# Reshaping a minibinder against a tryparedoxin-like protein

Target sequence: MSDSMVALLGPTLEGQGGASVDTQTLIGDDKYVGLYFSAHWCPPCRAFTPKLAEFYKKFKAKPEKKDQFEIVFISSDQDEAQCKEYFAEMPWLMLPFADRAKKGELGKKFGVSGIPTLIILKSTNGEIVNRQGREAVMVDPEGEDFPWTN

Starting binder, 91 residues: GEEERRRAEREAKEILRYLAEKKGLNVENVKNPEELQKFFDEIYEYYEKYPEEFSREEKEAYDKLEKLVSKWMYDDEEKAFRAFKEFLRSN

Predicted structure:
């Protein structure tokens, strides 16, 4: 594998309540990871996050699909308190806020030039499945064509 | 190219002013980043609540506005606010 989720995101991610989640658990055949670049101060982000949360909850409610997708929030918030306040609205995982270097590296690697941005990756090698996951969620809110391979 | 970008910006500005008027908001009253947040929150709420009130052309203009705002909002709230003010003053 060229760039697995552990190589891209580090060994540990954060869940709700400060839970520690091993990044290895996201890796597997037919598993995808959405990198969600967002910030609480950003109005289009606040408009999109509830829609992404609704999509995610519907997706996870389907037993045959729930293990195929995970979202990792990558915060552009200015401090950890704002980041955590925003994350409380999200049912998925986040890159630990302290890892500002990794946040910057991911932004450059994937060419992120605006937020919100959702990029869909294969979990095993970091191959980009779709760079416009926000648009995909908006036009396919039930995920019928997930993972939106181009 | 550059002409297409300027046309998209004009269309985005027109739909923004239209939406602001419909909500009773004045774009000139946005004086800081916090007010910018509230302003766009109301704009987006209105557009999304009443999608059948907009023509195809207006929806296309809104998409251009949304893409532009997303680019302003990348990493620095103060830079986003200054980009908004410059957008209002251009052309």
């Amino acid at each position: 594998m060229s760039d697995s989720m552990v190589a891209l995101l580090g060994p540990t991610l954060e869940g709700q309540g400060g839970a520690s989640v091993d990044t290895q658990t996201l890796i597997g055949d037919d598993k995808y990871v959405g990198l969600y670049f967002s910030a609480h101060w950003c109005p289009p982000c606040r408009a999109f996050t509830p829609k992404l949360a609704e999509f995610y909850k519907k997706f996870k409610a389907k037993p045959e699909k729930k293990d195929q997708f995970e979202i990792v929030f990558i915060s552009s918030d200015q401090d950890e308190a704002q980041c955590k306040e925003y994350f409380a609205e999200m049912p998925w995982l986040m890159l630990p806020f302290a890892d500002r270097a990794k946040k910057g590296e991911l932004g450059k690697k994937f060419g992120v030039s605006g937020i919100p941005t959702l990029i869909i990756l294969k979990s095993t090698n970091g191959e980009i499945v779709n760079r416009q996951g926000r648009e995909a969620v908006m036009v396919d809110p039930e995920g019928e064509d997930f993972p939106w391979t181009n | 190219g550059e002409e297409e970008r300027r046309r998209a910006e004009r269309e985005a500005k027109e739909i923004l002013r239209y939406l602001a008027e419909k909500k009773g908001l004045n774009v000139e009253n946005v004086k800081n980043p916090e007010e910018l947040q509230k302003f766009f929150d109301e704009i987006y709420e209105y557009y999304e609540k009443y999608p059948e009130e907009f023509s195809r052309e207006e929806k296309e203009a809104y998409d251009k506005l949304e893409k532009l705002v997303s680019k302003w909002m990348y990493d620095d709230e103060e830079k986003a606010f200054r980009a908004f003010k410059e957008f209002l003053r251009s052309n």

The target is a tryparedoxin-like protein from Eleutherozoa, possibly one domain of a longer chain. Its site centers on W41, C42, P43 and P44, with the helical residues R46, A47, K51 and R134 and a loop from V112 to P116 alongside, plus S76 and Q78. The binder presents its second and third helices, the following loop and the start of its fourth helix.

All structures here are predictions, and the binding outcomes are computed from them rather than measured. Each mutant is compared with the parent sequence, the best design up to that point. Edits always refer to the binder.

## 1. S70Y and Y74E

In helix 3, S70 hydrogen-bonds to the backbone of target I115, while Y74, in the next loop, lies against target V112, S113 and G114. Replacing both is predicted to destabilize the complex severely, and no reliable binding mode emerges. Tyrosine may crowd position 70, or glutamate may be a poor substitute for the ring at 74.

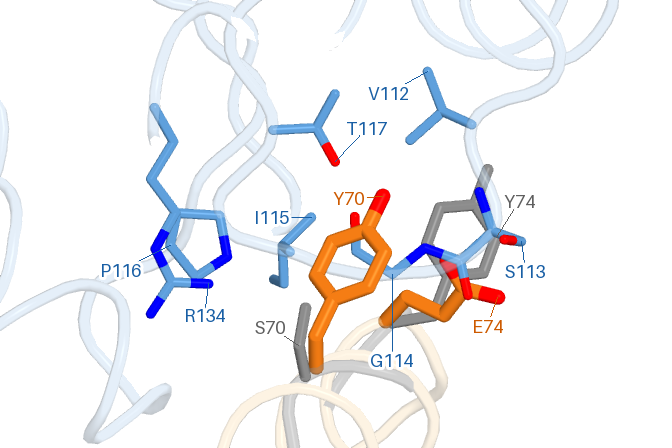
S70Y and Y74E overlaid on the parent's pose near target V112 to T117 and R134, with old side chains gray, new ones orange and target residues blue. Dashes in these pictures mark polar contacts in a single prediction; the text follows the consensus of the predictions, so the two can differ.

## 2. K31V and Q37I

The loop residue K31 has no consistent contact with the target, and Q37 in helix 2 rests on target W41. Predicted affinity rises, and both edits enter the parent sequence. V31 makes no steady contact either, but I37 meets target P43, as binder D41 now does too. A branched hydrocarbon plausibly suits this nonpolar patch better than an amide, although V31 could contribute indirectly.

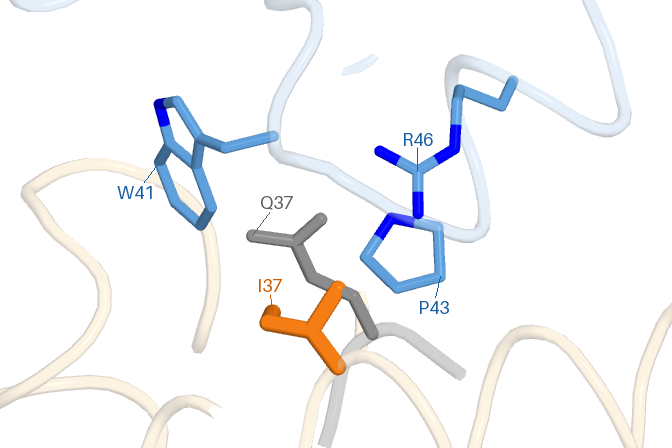
Q37I beside target W41, P43 and R46.

## 3. K67L and Y74D

K67 in helix 3 only grazes target E135. Y74 covers target V112 to G114 and, in this parent, hydrogen-bonds to the V112 backbone. Predicted affinity falls steeply, and the mutant cannot be placed with confidence. A short, charged aspartate probably cannot replace the ring's broad contact, though K67L may share responsibility.

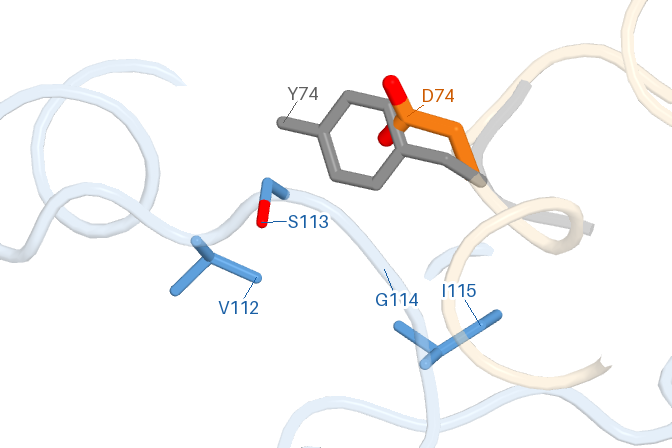
Y74D beside target V112, S113, G114 and I115.

## 4. D41E and D75N

Binder D41 in helix 2 touches target P43 and forms a salt bridge with target R46. The loop residue D75 has a backbone hydrogen bond with target Q78. The pair of edits is predicted to destabilize the complex. E41 keeps both contacts, whereas N75 merely brushes target W41. The lost hydrogen bond or charge at 75 may matter, as may the longer acid at 41.

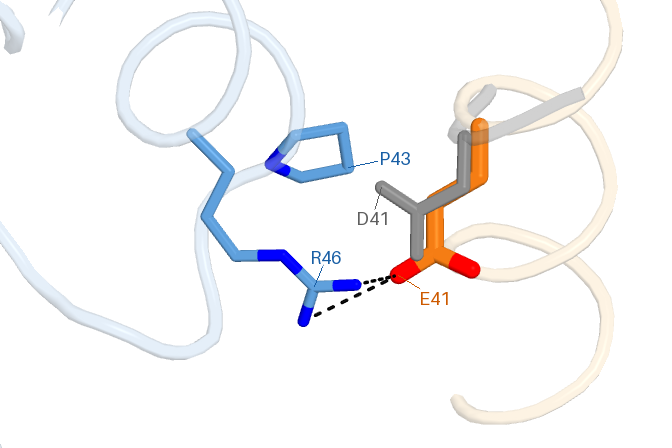
D41E with target P43 and R46.

## 5. E66D

E66 in helix 3 leans on target R134 and pairs with its charge. Shortening it by one methylene is predicted to stabilize the complex greatly, and the edit is carried forward. D66 retains the salt bridge without the additional packing, so the contacts alone do not explain the gain. Perhaps aspartate, being less flexible, gives up less freedom when it engages the arginine.

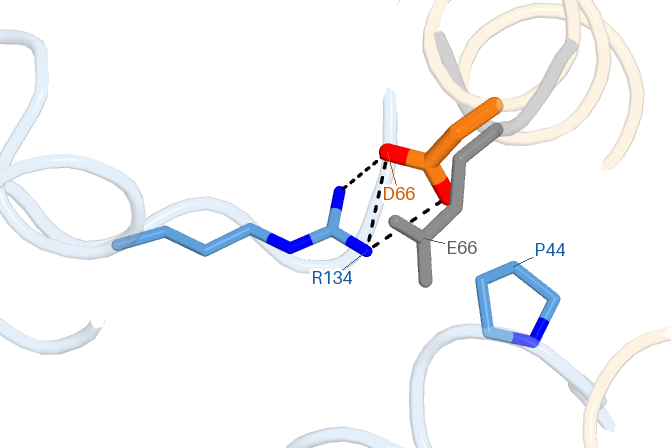
E66D with target P44 and R134.

## 6. Y44V, E48F and D75I

In helix 2, Y44 spans target P43, P44 and A47, and E48 forms a salt bridge with target K51. D75 has its backbone bond to target Q78. With all three replaced, predicted affinity drops sharply and the binding mode becomes uncertain. Valine offers the prolines much less surface and phenylalanine cannot complement lysine's charge, so several losses may add up.

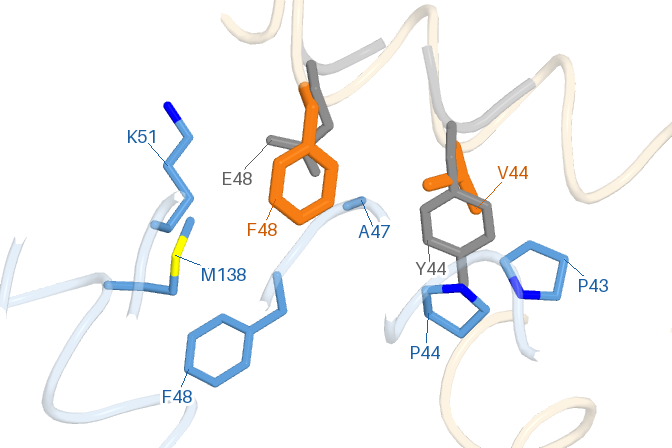
Y44V and E48F near target P43, P44, A47 and K51.

## 7. E48D, S70V and E77P

E48 pairs with target K51, S70 bonds to the backbone of target I115, and E77 in helix 4 lies against target W41. This combination is predicted to stabilize the complex and becomes the parent sequence.

D48 preserves the salt bridge. V70 gives up serine's side-chain hydrogen bond but keeps the bond between backbones, and it nestles against target P44, G114 and I115. P77 touches target W41 and Q78, while binder D75 loses its bond to Q78. Added nonpolar contact is a plausible explanation, but no single edit can be credited.

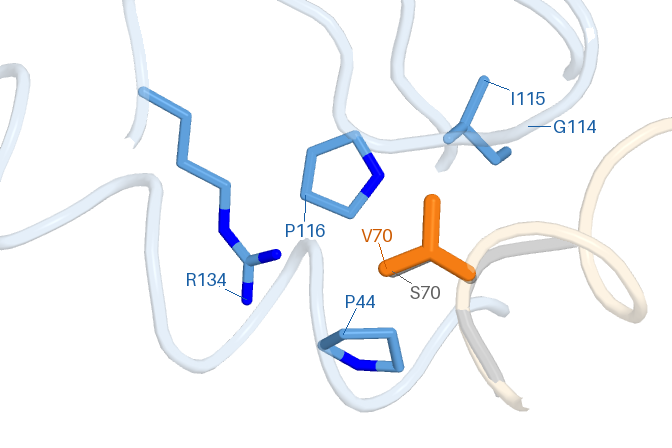
S70V among target P44, G114, I115, P116 and R134.

## 8. I37T and F40Y

In this parent, I37 rests on target W41, and F40, a helical turn away, on target P43. The mutant is predicted to destabilize the complex strongly.

T37 hydrogen-bonds to the W41 backbone, and both new residues touch P43, which binder D41 no longer does. Further hydrogen bonds join binder M73 to target I115 and binder D75 to target S76 and Q78. These gains do not explain the result; one possibility is that hydroxyl groups are costly to bury at this nonpolar patch.

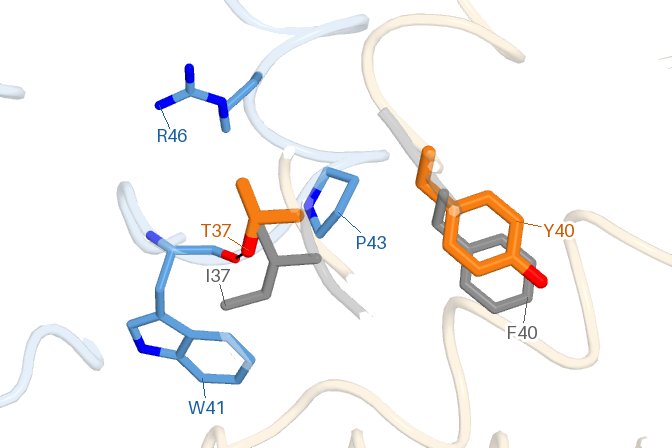
I37T and F40Y beside target W41, P43 and R46.

## 9. F40L, D48S and D76H

F40 contacts target P43, D48 pairs with target K51, and the loop residue D76 only skims target W41 and Q78. Predicted affinity falls a long way, with no dependable placement of the binder. The edits remove an aromatic ring and a salt bridge and also alter the loop, any of which could be responsible.

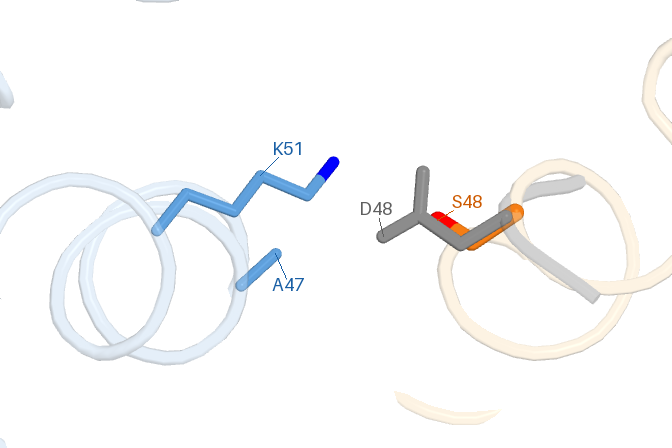
D48S overlaid on the parent's pose near target A47 and K51.

## 10. I37T, V70L and P77A

I37 touches target W41, V70 fits against target P44, G114 and I115, and P77 meets target W41 and Q78. A large fall in predicted affinity follows.

T37 again bonds to the W41 backbone and touches target P43. L70 keeps its backbone bond and reaches target P116 and R134 but leaves G114, while A77 retains only W41. Binder D41 and Y44 both lose contact with P43, suggesting that the edits shift helix 2 on the target.

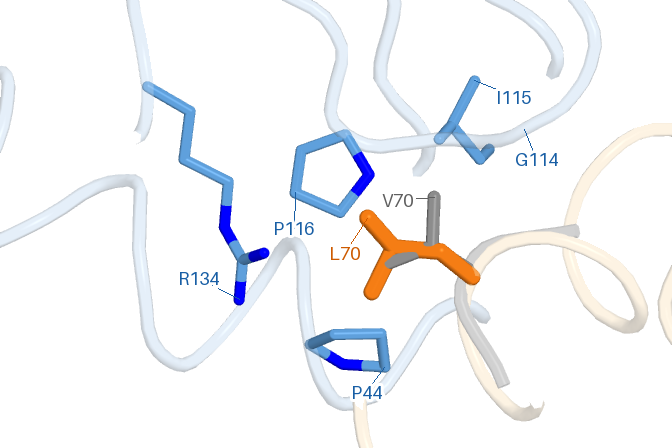
V70L among target P44, G114, I115, P116 and R134.

## 11. D66W, Y74N and D75L

D66 pairs with target R134, Y74 covers target V112 to G114, and D75 now lies at the fringe of target W41 and S76. These edits are predicted to destabilize the complex heavily, leaving its geometry unresolved. Losing a charge pair and the tyrosine ring together is a likely cause, and the part played by L75 is unknown.

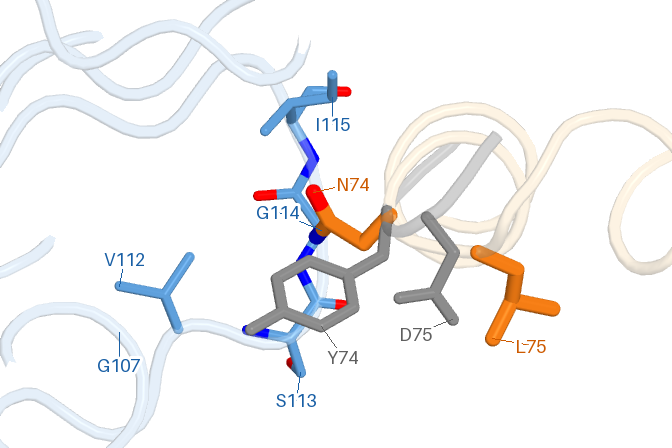
Y74N and D75L overlaid on the parent's pose near target G107 and V112 to I115.

## 12. Y74W and A80L

Y74 lies along target V112 to G114 and hydrogen-bonds to the V112 backbone, whereas A80 in helix 4 scarcely reaches target W41. Predicted affinity falls markedly. W74 covers the same three residues without the hydrogen bond, L80 remains marginal, and binder D75 gains a salt bridge with target K103. Tyrosine's hydroxyl may therefore matter as well as its ring, although the bulk of L80 could also be at fault.

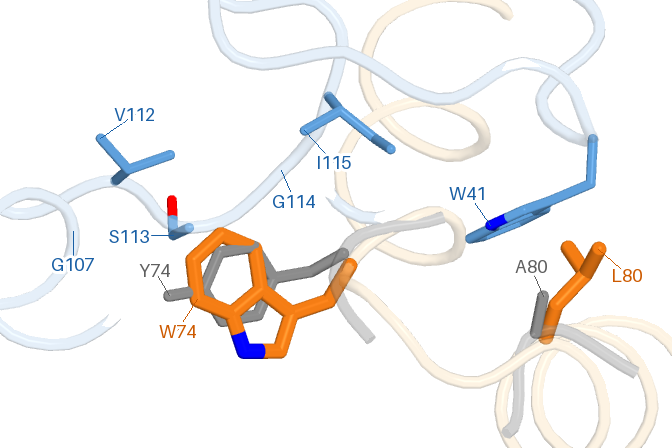
Y74W and A80L near target W41, G107 and V112 to I115.

## 13. I37P and D66Y

I37 sits against target W41, and D66 balances the charge of target R134. The double mutant is predicted to destabilize the complex severely and yields no trustworthy arrangement. Proline lacks the backbone NH that helices use for hydrogen bonding, so it may distort helix 2, and tyrosine cannot supply the salt bridge.

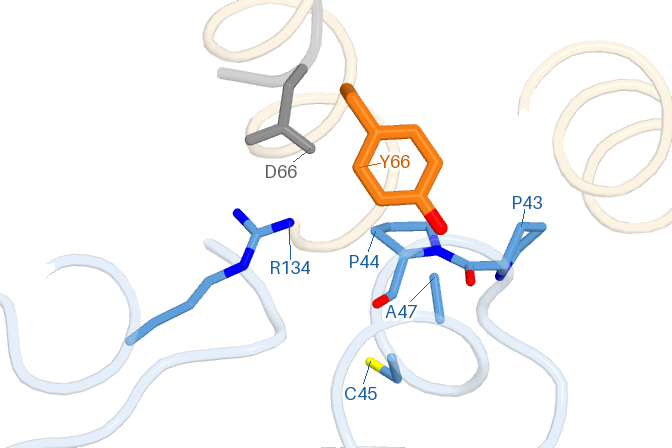
D66Y overlaid on the parent's pose near target P43, P44, C45, A47 and R134.

## 14. D41F and D66Q

Binder D41 touches target P43 and pairs with target R46, and D66 pairs with target R134. Once both are neutral, predicted affinity plunges and the binder's position is uncertain. The two arginines probably need acidic partners, though this mutant cannot show which matters more.

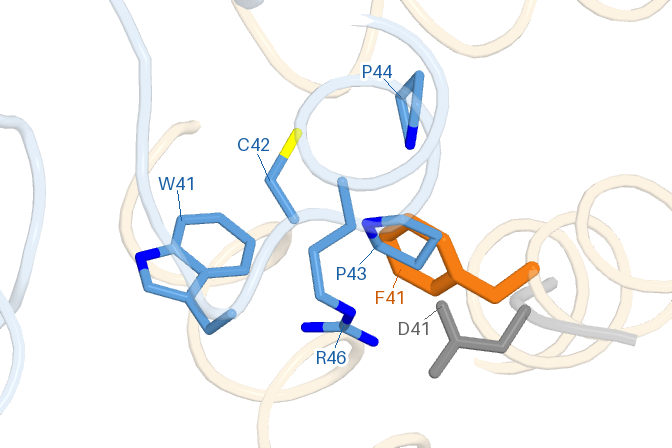
D41F overlaid on the parent's pose near target W41 to P44 and R46.

## 15. D76E

D76, in the loop before helix 4, makes only glancing contact with target W41 and Q78. Lengthening it by one methylene is predicted to destabilize the complex greatly, and no convincing binding mode remains. Such faint contacts do not explain the result. Aspartate often caps the start of a helix by accepting hydrogen bonds from its backbone, so D76 may help shape the binder itself.

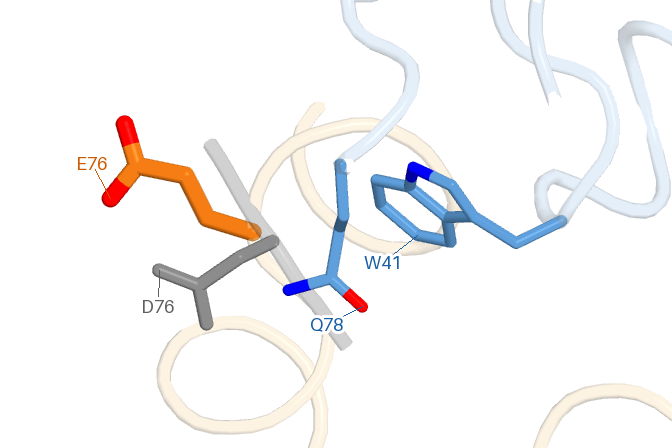
D76E overlaid on the parent's pose near target W41 and Q78.

## 16. K71M

K71 in helix 3 lightly touches target S113 and G114. Predicted affinity is essentially unchanged, and the parent sequence keeps its lysine. M71 is equally peripheral, which suggests that the charge here contributes little.

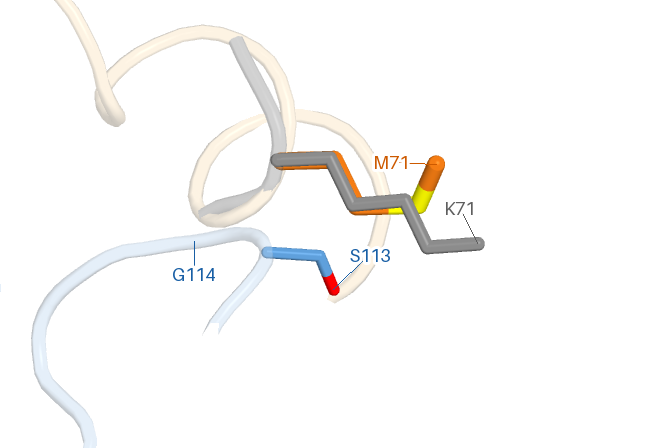
K71M beside target S113 and G114.

## 17. V70P and D76N

V70 contacts target P44, G114 and I115 and shares a backbone hydrogen bond with I115, while D76 sits at the edge of target W41 and Q78. Predicted affinity falls drastically, and the complex cannot be modelled reliably. Proline may bend helix 3 and disturb that bond, but D76N also changes a position already shown to be sensitive.

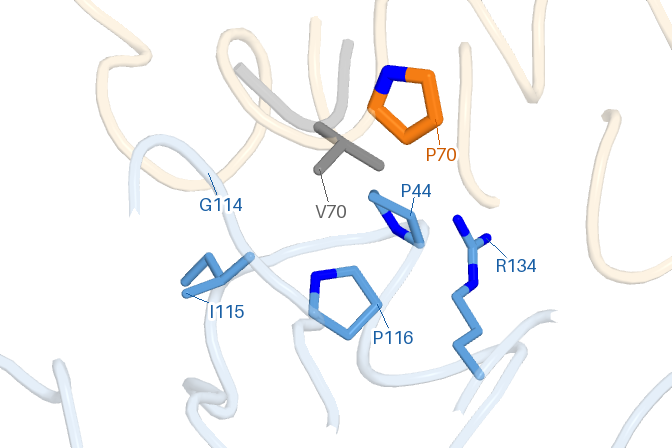
V70P overlaid on the parent's pose near target P44, G114, I115, P116 and R134.

## What the target favors

The best design is mutant 7, which carries K31V, Q37I, E48D, E66D, S70V and E77P. Its interface is confidently modelled, and its predicted affinity is far above that of the starting binder.

Final sequence: GEEERRRAEREAKEILRYLAEKKGLNVENVVNPEELIKFFDEIYEYYDKYPEEFSREEKEAYDKLDKLVVKWMYDDPEKAFRAFKEFLRSN

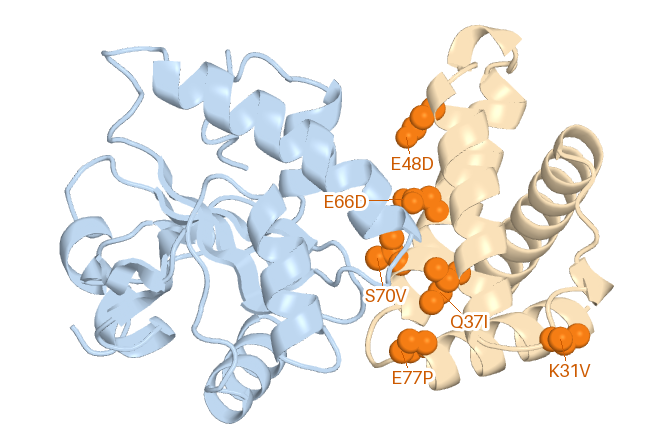
The final complex, with the target pale blue, the binder pale orange and side chains that differ from the start shown as orange spheres.

The predictions favor a nonpolar cover over target W41 to P44, supplied by binder I37, F40, Y44, V69, M73 and P77. V69 and M73 are never varied, so only their contacts support their roles. Along the target's V112 to I115 loop, the preference is for compact valine at binder position 70 and tyrosine at 74, each with a hydrogen bond to the target backbone.

Around this core, the predictions favor aspartates at binder positions 41, 48 and 66, facing target R46, K51 and R134. The evidence is clearest at 66, where shortening the acid alone brings a large predicted gain. Aspartate is also preferred at 76 despite its slight contact, whereas 71 tolerates methionine.

The changes to avoid are neutralizing those acids, replacing Y74 or D76, enlarging V70, adding hydroxyls at 37 and 40, and placing proline at 37 or 70. Most of these warnings come from combined edits, so they are less certain for any one position.